Changing a nanobody against a clostridial nucleotidyltransferase domain

The target is a nucleotidyltransferase domain-containing protein from Clostridia.

Target sequence: MYGLLKRDLDYIIKSVSKYSEIEEVIIFGSRAMGNFKKASDIDLALKGDLVDRNILRRVNEDLNEVYPIPYFLDIINYQDISNEKLKTHIDDVGKSIWHK

Starting nanobody, numbered sequentially along its chain: EVQLVESGGGLVQPGGSLRLSCTTSTSIFGFFLMGWYRQAPGKQRELVASITGSGRTKYADSMKGRFTISRDNARNTVFLEMNNLTTEDTAVYYCNASEIGSGGRIIDYWGQGTQVTVSS

Here is the predicted structure of the unmutated complex.
């Protein structure tokens, strides 16, 4: 699913479920579209009114530094998106991989 | 590399109609956000209409009801139907294709433009 093993998705869920501020996680980009390359990054958008820079930093640390996920993860706060084309992409083809 | 070729521009009388076409060279056309932009002399390029891979459309407020964007994914083509044209619609019309790059960066591809001139 999205070119990822179940264990990789489980690590993502393990991280984001620790933080009550996160209400939903959306995978977007090439992995959501199905045109990803073998080494493609994992693009995630965090949703939640209370998601802030500290939450982003902690999730980024878990997923890129602590857990043994063999891909880089680019993690953004959905509410901070200013580029309307990026927002349109996430809304059109983004896939929810976790809800609180 | 994505290449975009516009056609269908020309000279038309006020109240007239034109259909613009934009054909792309990419095998992944269905993943792109496609759009039409225009630039009149002395003005900045502005969005006219856009259409997602799934067919969701957006229109600039001033174009709503007069212009229609559509796409034919089998032919890698996006269209702009323009009706009730006025001299204020005179501009170079540009096709735009947008894809998502790593980290959520938007990668834009532009056509060379096609001139639309509305004159009596």
């Amino acid at each position: 699913m999205y070119g990822l093993l179940k264990r990789d998705l489980d690590y993502i869920i393990k991280s984001v479920s620790k933080y009550s501020e996160i209400e939903e996680v959306i995978i977007f980009g090439s992995r959501a579209m199905g045109n990803f390359k073998k080494a493609s990054d994992i693009d995630l958008a965090l949703k939640g009114d209370l998601v802030d820079r500290n939450i982003l930093r902690r999730v980024n640390e878990d997923l890129n530094e602590v857990y043994p996920i063999p891909y880089f993860l680019d993690i953004i706060n959905y509410q901070d998106i200013s580029n309307e084309k990026l927002k349109t992409h996430i809304d059109d083809v983004g896939k929810s991989i976790w809800h609180k | 590399e994505v290449q975009l070729v516009e056609s269908g521009g020309g000279l038309v009388q006020p109240g007239g109609s034109l259909r613009l076409s934009c054909t792309t060279s990419t095998s992944i056309f269905g993943f792109f956000l496609m759009g039409w932009y225009r630039q009149a002399p002395g003005k900045q390029r502005e969005l006219v209409a856009s259409i997602t891979g799934s067919g969701r459309t957006k229109y600039a407020d001033s174009m709503k009801g007069r212009f229609t964007i559509s796409r034919d994914n089998a032919r890698n083509t996006v269209f702009l139907e323009m009706n009730n044209l006025t001299t204020e619609d005179t501009a170079v019309y540009y096709c735009n294709a947008s894809e998502i790059g790593s980290g959520g960066r938007i990668i834009d591809y532009w056509g060379q433009g096609t001139q639309v001139t509305v004159s009596s």

All structures and outcomes here are computed predictions, not laboratory measurements.

1. What happens when the starting nanobody, the first parent, changes isoleucine 28 to tyrosine, threonine 52 to isoleucine and serine 98 to aspartate? Prediction: The candidate binds much more weakly, and the parent stays. In the parent, Thr52 in CDR2 hydrogen-bonds to target Asp92, Ser98 in CDR3 to target Lys85, and Ile28 in CDR1 grazes target Asn35. Isoleucine lacks threonine's hydroxyl, a plausible cost, but the candidate cannot be placed reliably on the target, so its contacts are unknown.

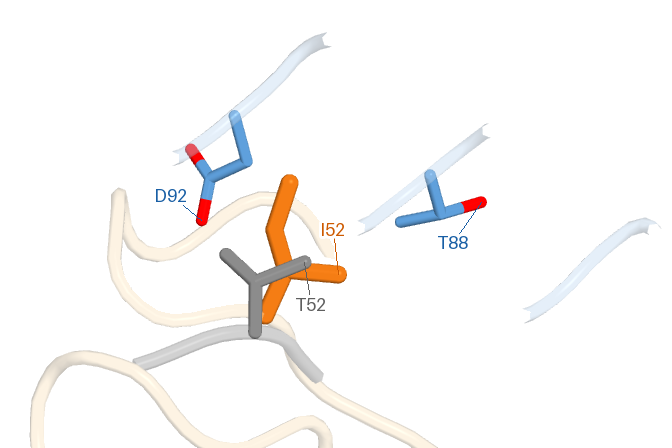
Threonine 52 to isoleucine, with the old side chain gray, the new one orange and target Thr88 and Asp92 blue. Dashes in these pictures mark polar contacts in a single prediction; the discussion ignores those that don't recur across predictions.

2. How does the binder fare with serine 54 to asparagine and glycine 103 to arginine? Prediction: It binds more weakly, so neither change is kept. Asn54 in CDR2 retains the hydrogen bond to target Asp92 and adds packing and a bond to its backbone. In CDR3, Arg103 rests against target Asp74, but glycine's backbone bonds to target Asp43 and Asp74 disappear, as does the bond from Ser102 to target Asp41. Those losses may outweigh the gain.

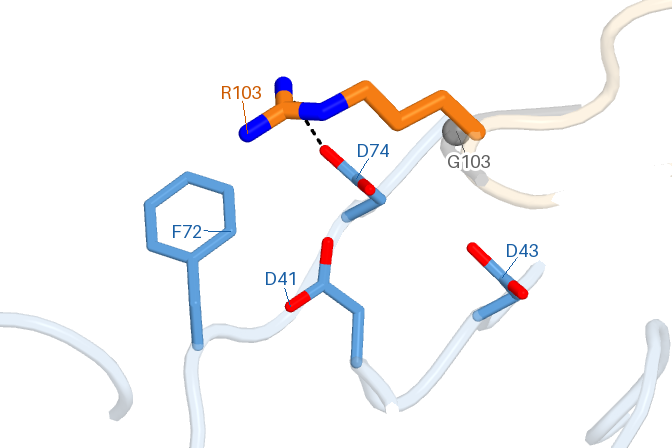
Glycine 103 to arginine, near target Asp41, Asp43 and Asp74.

3. What follows from glycine 53 to alanine, serine 54 to asparagine and isoleucine 100 to leucine? Prediction: Binding is about the same, and the parent remains. Asn54 again engages target Asp92 more fully, while Ala53, like glycine, only brushes it. Leu100 in CDR3 stays against target His89 and trades target Leu86 for Phe28, perhaps an even exchange of hydrophobic partners.

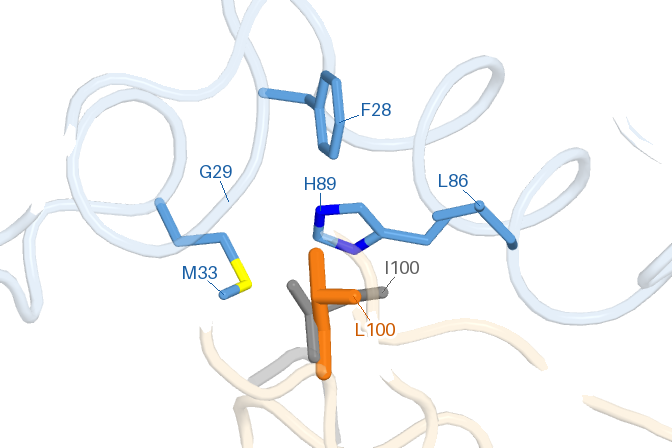
Isoleucine 100 to leucine, among target Phe28, Leu86 and His89.

4. How does binding respond to phenylalanine 31 to serine, serine 98 to valine and isoleucine 106 to tyrosine? Prediction: This candidate binds far more weakly and is dropped. No dependable model of the complex emerges. In the parent, Phe31 in CDR1 lies against target Met33 and Asn35, and Ile106 in CDR3 against target Lys85 and Leu86. Tyrosine might crowd the latter site, and valine cannot make serine's hydrogen bond, but no change is isolated.

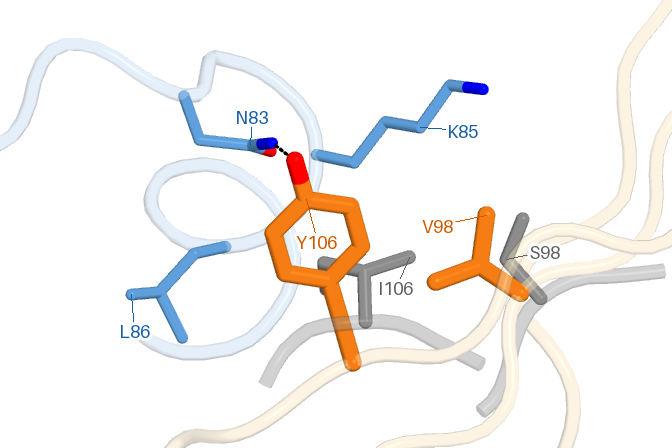
Isoleucine 106 to tyrosine and serine 98 to valine, beside target Asn83, Lys85 and Leu86.

5. What is the effect of threonine 52 to serine with serine 98 to asparagine? Prediction: The nanobody binds more weakly, and the parent stands. Ser52 still hydrogen-bonds to target Asp92 but, lacking threonine's methyl group, loses the packing. Asn98 does the reverse at target Lys85, keeping the packing and losing the bond. Either loss could matter, despite added CDR1 contact with target Asn35 and Val93.

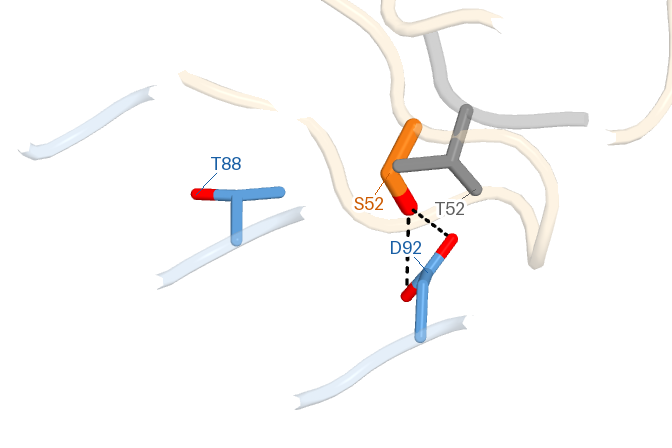
Threonine 52 to serine, beside target Thr88 and Asp92.

6. Where do phenylalanine 31 to threonine, glycine 104 to histidine and aspartate 108 to glycine lead? Prediction: The candidate binds much more weakly and is set aside. Its placement is uncertain, leaving only the parent's contacts as a guide. Glycine cannot form the salt bridge from CDR3 Asp108 to target Lys85, Thr31 lacks the ring that met target Met33, and histidine may be too bulky where Gly104 skims target Phe28, Asp43 and Leu86.

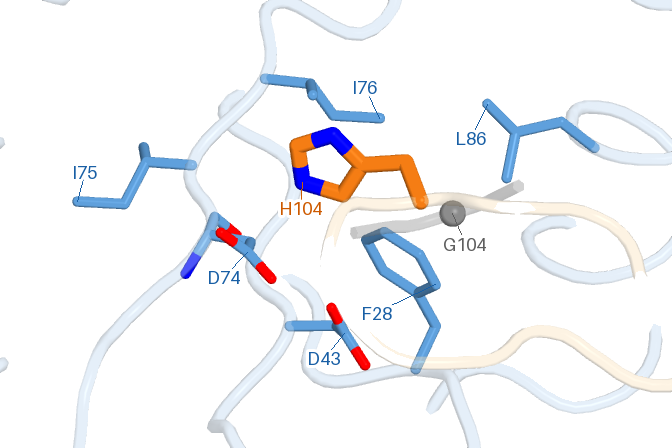
Glycine 104 to histidine, near target Phe28, Asp43, Asp74 and Leu86.

7. What do phenylalanine 31 to histidine and serine 102 to asparagine do? Prediction: Binding is essentially unchanged, and the parent is retained. His31 covers target Met33 and Asn35 as phenylalanine does, suggesting that another flat ring can serve. Asn102 gives up serine's hydrogen bond to target Asp41 and only grazes target Asp74, so that bond appears dispensable.

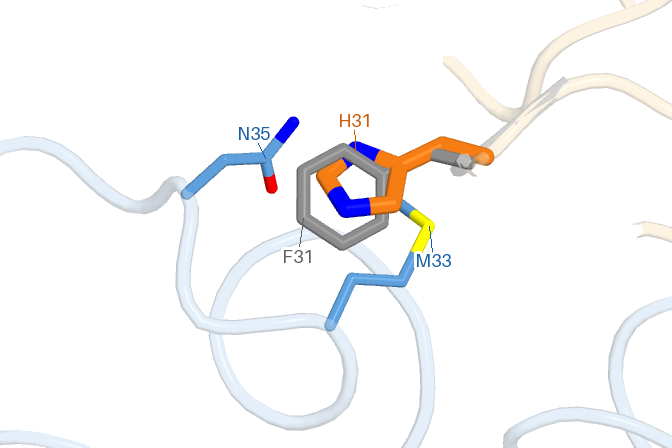
Phenylalanine 31 to histidine, with target Met33 and Asn35.

8. How does a candidate with glycine 53 to alanine, isoleucine 100 to leucine and glycine 104 to serine compare? Prediction: It binds more tightly and becomes the parent. Leu100 and Ser104 both settle against target Phe28, Ile106 reaches target Asn83, and Ala53 brushes target Asp92 and Val93. Better packing may offset the hydrogen bonds lost from binder Tyr37, Ser102 and Gly103 to target Lys85, Asp41 and Asp43, respectively. Comparison with candidate 3 points toward Ser104, although the two also differ at position 54.

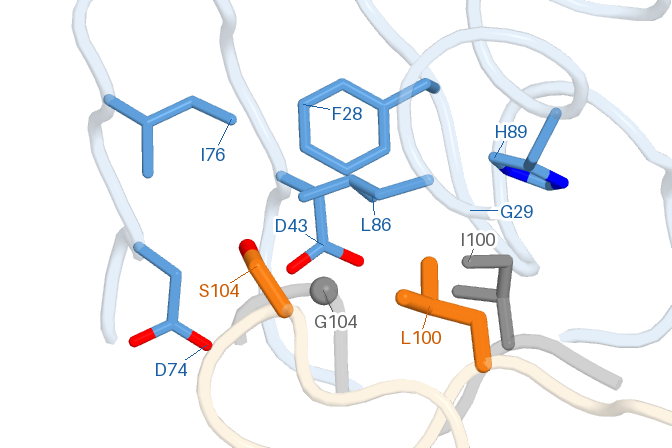
Isoleucine 100 to leucine and glycine 104 to serine, around target Phe28, Leu86 and His89.

9. On this parent, what comes of phenylalanine 31 to methionine, glycine 103 to serine and isoleucine 106 to leucine? Prediction: The result binds far more weakly and is discarded. Met31 loses target Met33, and Ser103 loses the backbone bond to target Asp74. Leu106 shifts from target Asn83 to His89, which binder Leu100 stops contacting. CDR3 may be seated less well, despite new hydrogen bonds elsewhere to target Lys85 and Asp92.

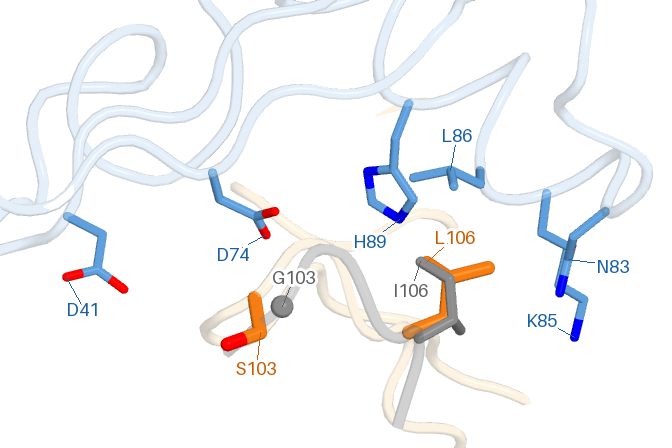
Isoleucine 106 to leucine and glycine 103 to serine, with target Asp74, Asn83, Lys85 and His89.

10. What if the changes are leucine 33 to valine, asparagine 96 to aspartate and serine 104 to threonine? Prediction: The nanobody binds much more weakly, leaving the parent in place. Asp96 in CDR3 turns a hydrogen bond with target Lys85 into a salt bridge, and Thr104 adds contact with target Asp74. However, the shorter Val33 in CDR1 no longer reaches that lysine, and binder Ser98 loses its bond to it. Added charge pairing apparently cannot make up for a poorer fit.

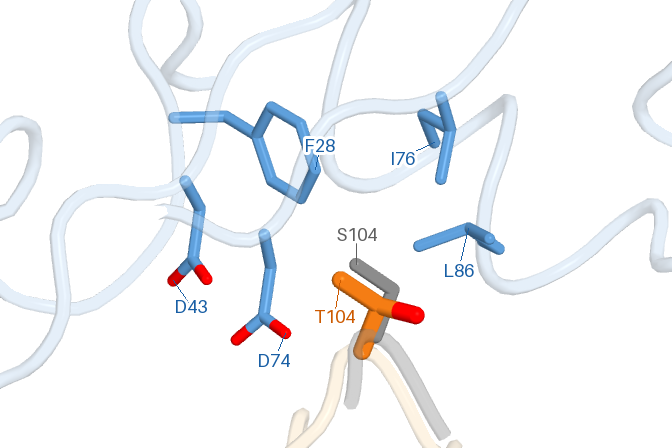
Serine 104 to threonine, near target Phe28, Asp74 and Ile76.

11. How do threonine 52 to serine, glycine 103 to serine and aspartate 108 to glutamate affect binding? Prediction: This candidate binds more weakly and is not kept. Ser52 preserves the contacts with target Asp92, and Glu108 adds packing to the salt bridge with target Lys85. Likelier costs are the lost backbone bond from position 103 to target Asp74, as in candidate 9, and the lost bond from Ser98 to target Lys85.

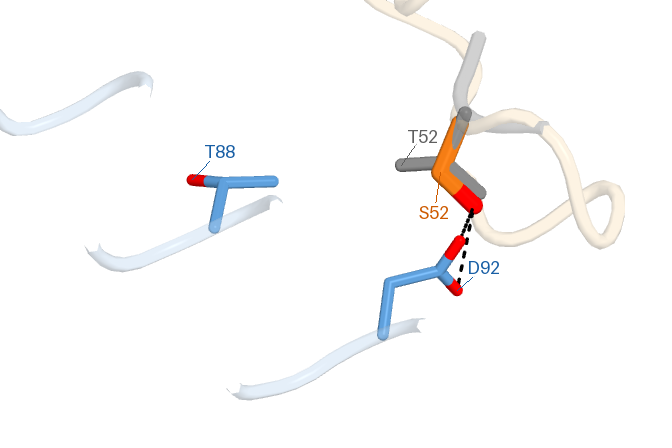
Threonine 52 to serine, with target Thr88 and Asp92.

12. What results from arginine 56 to methionine, lysine 58 to arginine and isoleucine 106 to glutamine? Prediction: The parent stays, as the candidate binds far more weakly. There is no trustworthy structure to inspect. Methionine cannot replace the salt bridge from CDR2 Arg56 to target Asp92, and polar glutamine may fit poorly where Ile106 meets target Asn83, Lys85 and Leu86. The parent's Lys58 has only glancing contact with target Glu84.

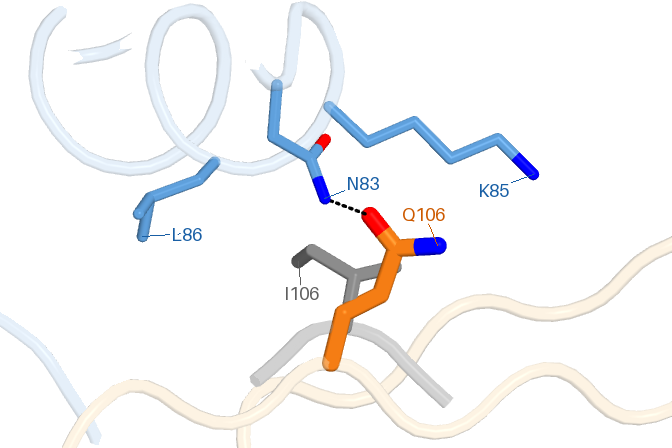
Isoleucine 106 to glutamine, beside target Asn83, Lys85 and Leu86.

13. What happens with threonine 52 to serine, alanine 53 to proline and leucine 100 to serine? Prediction: The candidate binds much more weakly and goes no further. Small, polar Ser100 keeps target His89 but loses target Phe28, and Arg56 loses its salt bridge to target Asp92. These losses seem to dominate, although Ser52 holds its contacts, Pro53 presses on target Val93 and Ser104 gains hydrogen bonds to target Asp74.

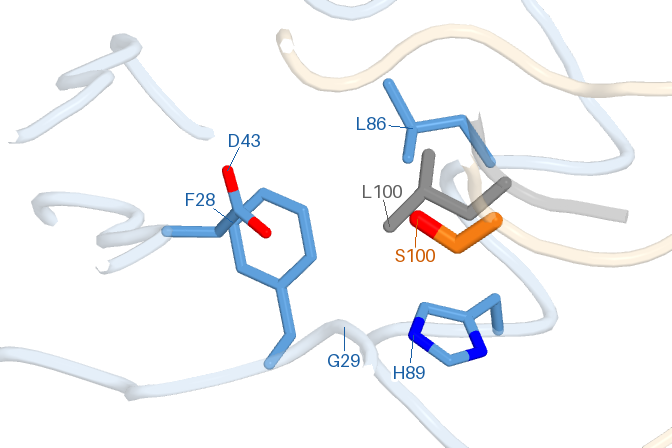
Leucine 100 to serine, among target Phe28, Leu86 and His89.

14. How does the nanobody respond to serine 54 to threonine, serine 98 to threonine and isoleucine 106 to leucine? Prediction: It binds more weakly, and the parent carries on. Thr54 and Thr98 keep their hydrogen bonds and add packing on target Asp92 and Lys85, respectively, while Leu106 meets the same target residues as isoleucine. The contacts do not explain the decline.

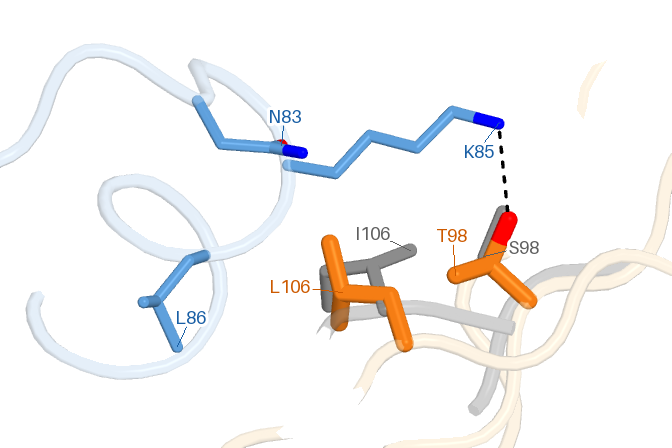
Isoleucine 106 to leucine and serine 98 to threonine, near target Asn83, Lys85 and Leu86.

15. What is the outcome of serine 54 to asparagine, serine 98 to alanine and glycine 103 to arginine? Prediction: Binding more tightly, this candidate takes over as parent. Asn54 adds packing on target Asp92 and a hydrogen bond to its backbone. Ala98 gives up the bond to target Lys85, but framework Tyr37 regains its own. Arg103 keeps the backbone bond to target Asp74, unlike in candidate 2, so Ala98 or the changes inherited from candidate 8 may help the loop accommodate it.

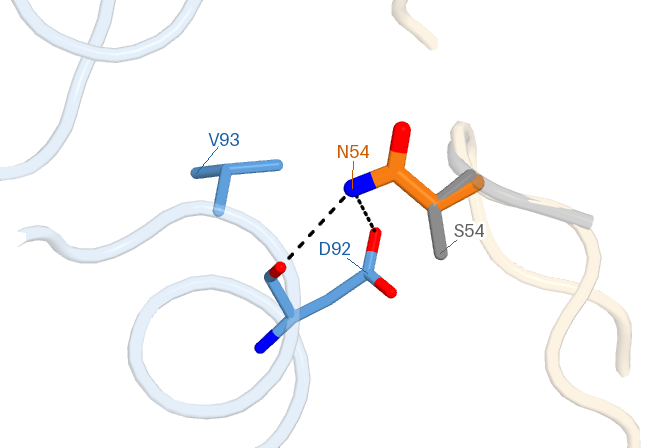
Serine 54 to asparagine, beside target Asp92 and Val93.

16. From here, what do phenylalanine 31 to glycine and asparagine 54 to tyrosine bring? Prediction: Binding stays about level, and the parent is kept. Gly31 loses the packing on target Met33 and Asn35, and Leu100 slips off target His89. Tyr54 hydrogen-bonds to target Asp92 only through its own backbone, but lies across target Met33, Asp92 and Val93. The new ring may compensate for the one removed.

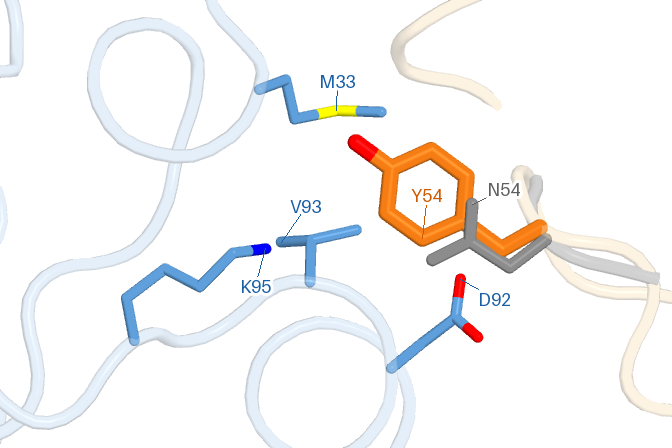
Asparagine 54 to tyrosine, with target Met33, Asp92 and Val93.

17. How do phenylalanine 31 to leucine, asparagine 96 to glutamine and isoleucine 106 to glutamate fare together? Prediction: The candidate binds far more weakly and is dropped. Glu106 forms a salt bridge with target Lys85 but leaves target Asn83 and Leu86. Gln96 loses its hydrogen bond to that lysine, Leu31 merely skims target Met33, and bonds from Asn54 to target Asp92 and Arg103 to target Asp74 break. Such scattered losses suggest a shifted interface that new CDR1 contacts cannot rescue.

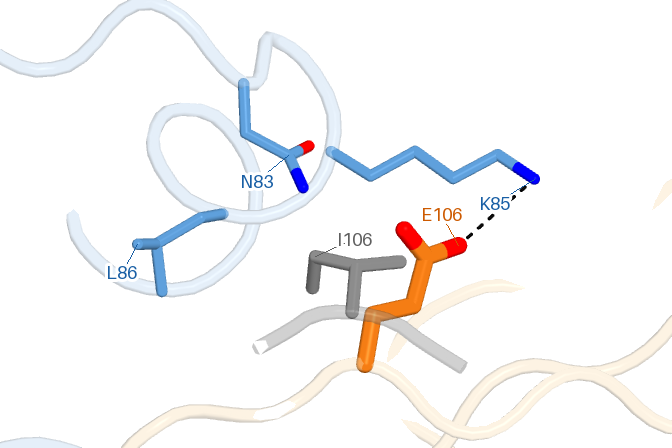
Isoleucine 106 to glutamate, beside target Asn83, Lys85 and Leu86.

18. What follows from isoleucine 28 to aspartate and aspartate 108 to glutamate? Prediction: The nanobody binds more tightly, and both changes pass into a new parent. Glu108 keeps the salt bridge to target Lys85 and also packs against it, plausibly through its extra methylene group. Binder position 28 has no lasting target contact before or after, though an indirect contribution cannot be excluded.

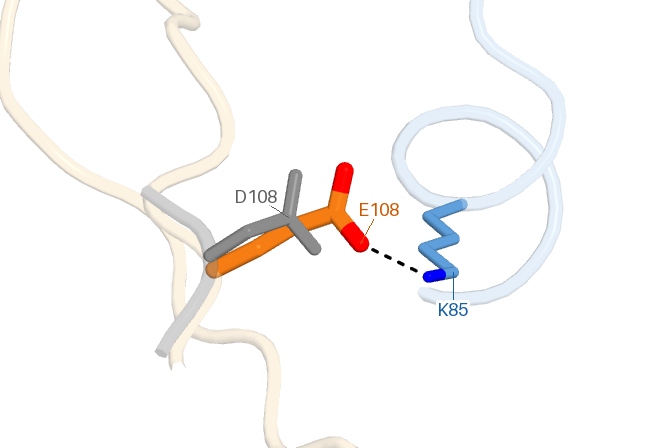
Aspartate 108 to glutamate, with target Lys85.

19. What is the effect of leucine 33 to isoleucine and serine 104 to arginine? Prediction: This candidate binds much more weakly, so the parent stands. Ile33 keeps leucine's contacts with target Lys85 and Thr88. Arg104 stays against target Ile76 and adds a salt bridge to target Asp74, but Arg103 loses its backbone bond to that aspartate. The bulky side chain may displace the loop, though the contacts hardly explain so large a decline.

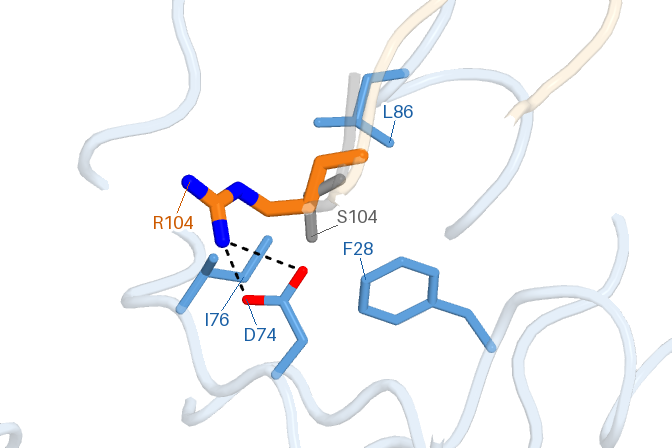
Serine 104 to arginine, near target Phe28, Asp74 and Ile76.

Candidate 18 is the best overall and is predicted to bind much more tightly than the starting nanobody. It carries Ala53, Leu100 and Ser104 from candidate 8, Asn54, Ala98 and Arg103 from candidate 15, and its own Asp28 and Glu108.

Final sequence: EVQLVESGGGLVQPGGSLRLSCTTSTSDFGFFLMGWYRQAPGKQRELVASITANGRTKYADSMKGRFTISRDNARNTVFLEMNNLTTEDTAVYYCNAAELGSRSRIIEYWGQGTQVTVSS

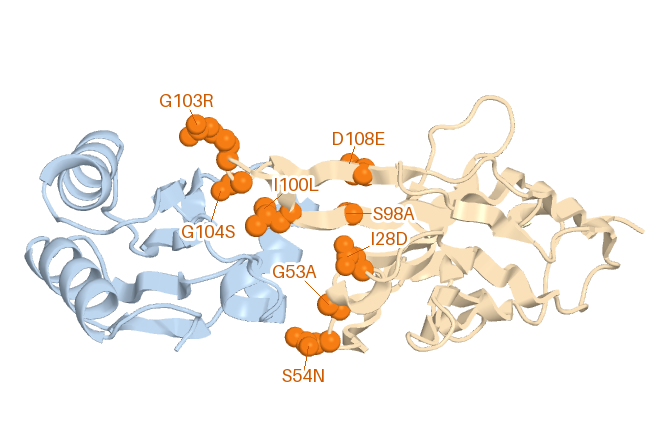
The whole final complex, with the target pale blue, the binder pale orange and side chains that differ from the start as orange spheres.

Because every candidate combines changes, the preferences of single positions are inferences. Around target Lys85, the predictions favor a mix of polar and hydrophobic binder residues: Glu108 for a salt bridge, Tyr37 and Asn96 for hydrogen bonds, and Leu33 and Ile106 for packing. At target Asp92, they favor hydrogen-bond donors and positive charge, supplied by binder Thr52, Asn54 and Arg56. In CDR3, they favor hydrophobic Leu100 against target Phe28 and His89, a small Ser104 beside target Ile76, and a backbone bond from position 103 to target Asp74. Binder Phe31 covers target Met33 and Asn35 but is replaceable in some combinations.

The predictions disfavor replacing binder Leu33, Thr52, Asn96 or Ile106, since every candidate that does so is expected to bind more weakly, even with a similar side chain. They also argue against serine at position 100, side chains larger than serine at 104, and new salt bridges that come at the expense of existing packing or backbone hydrogen bonds.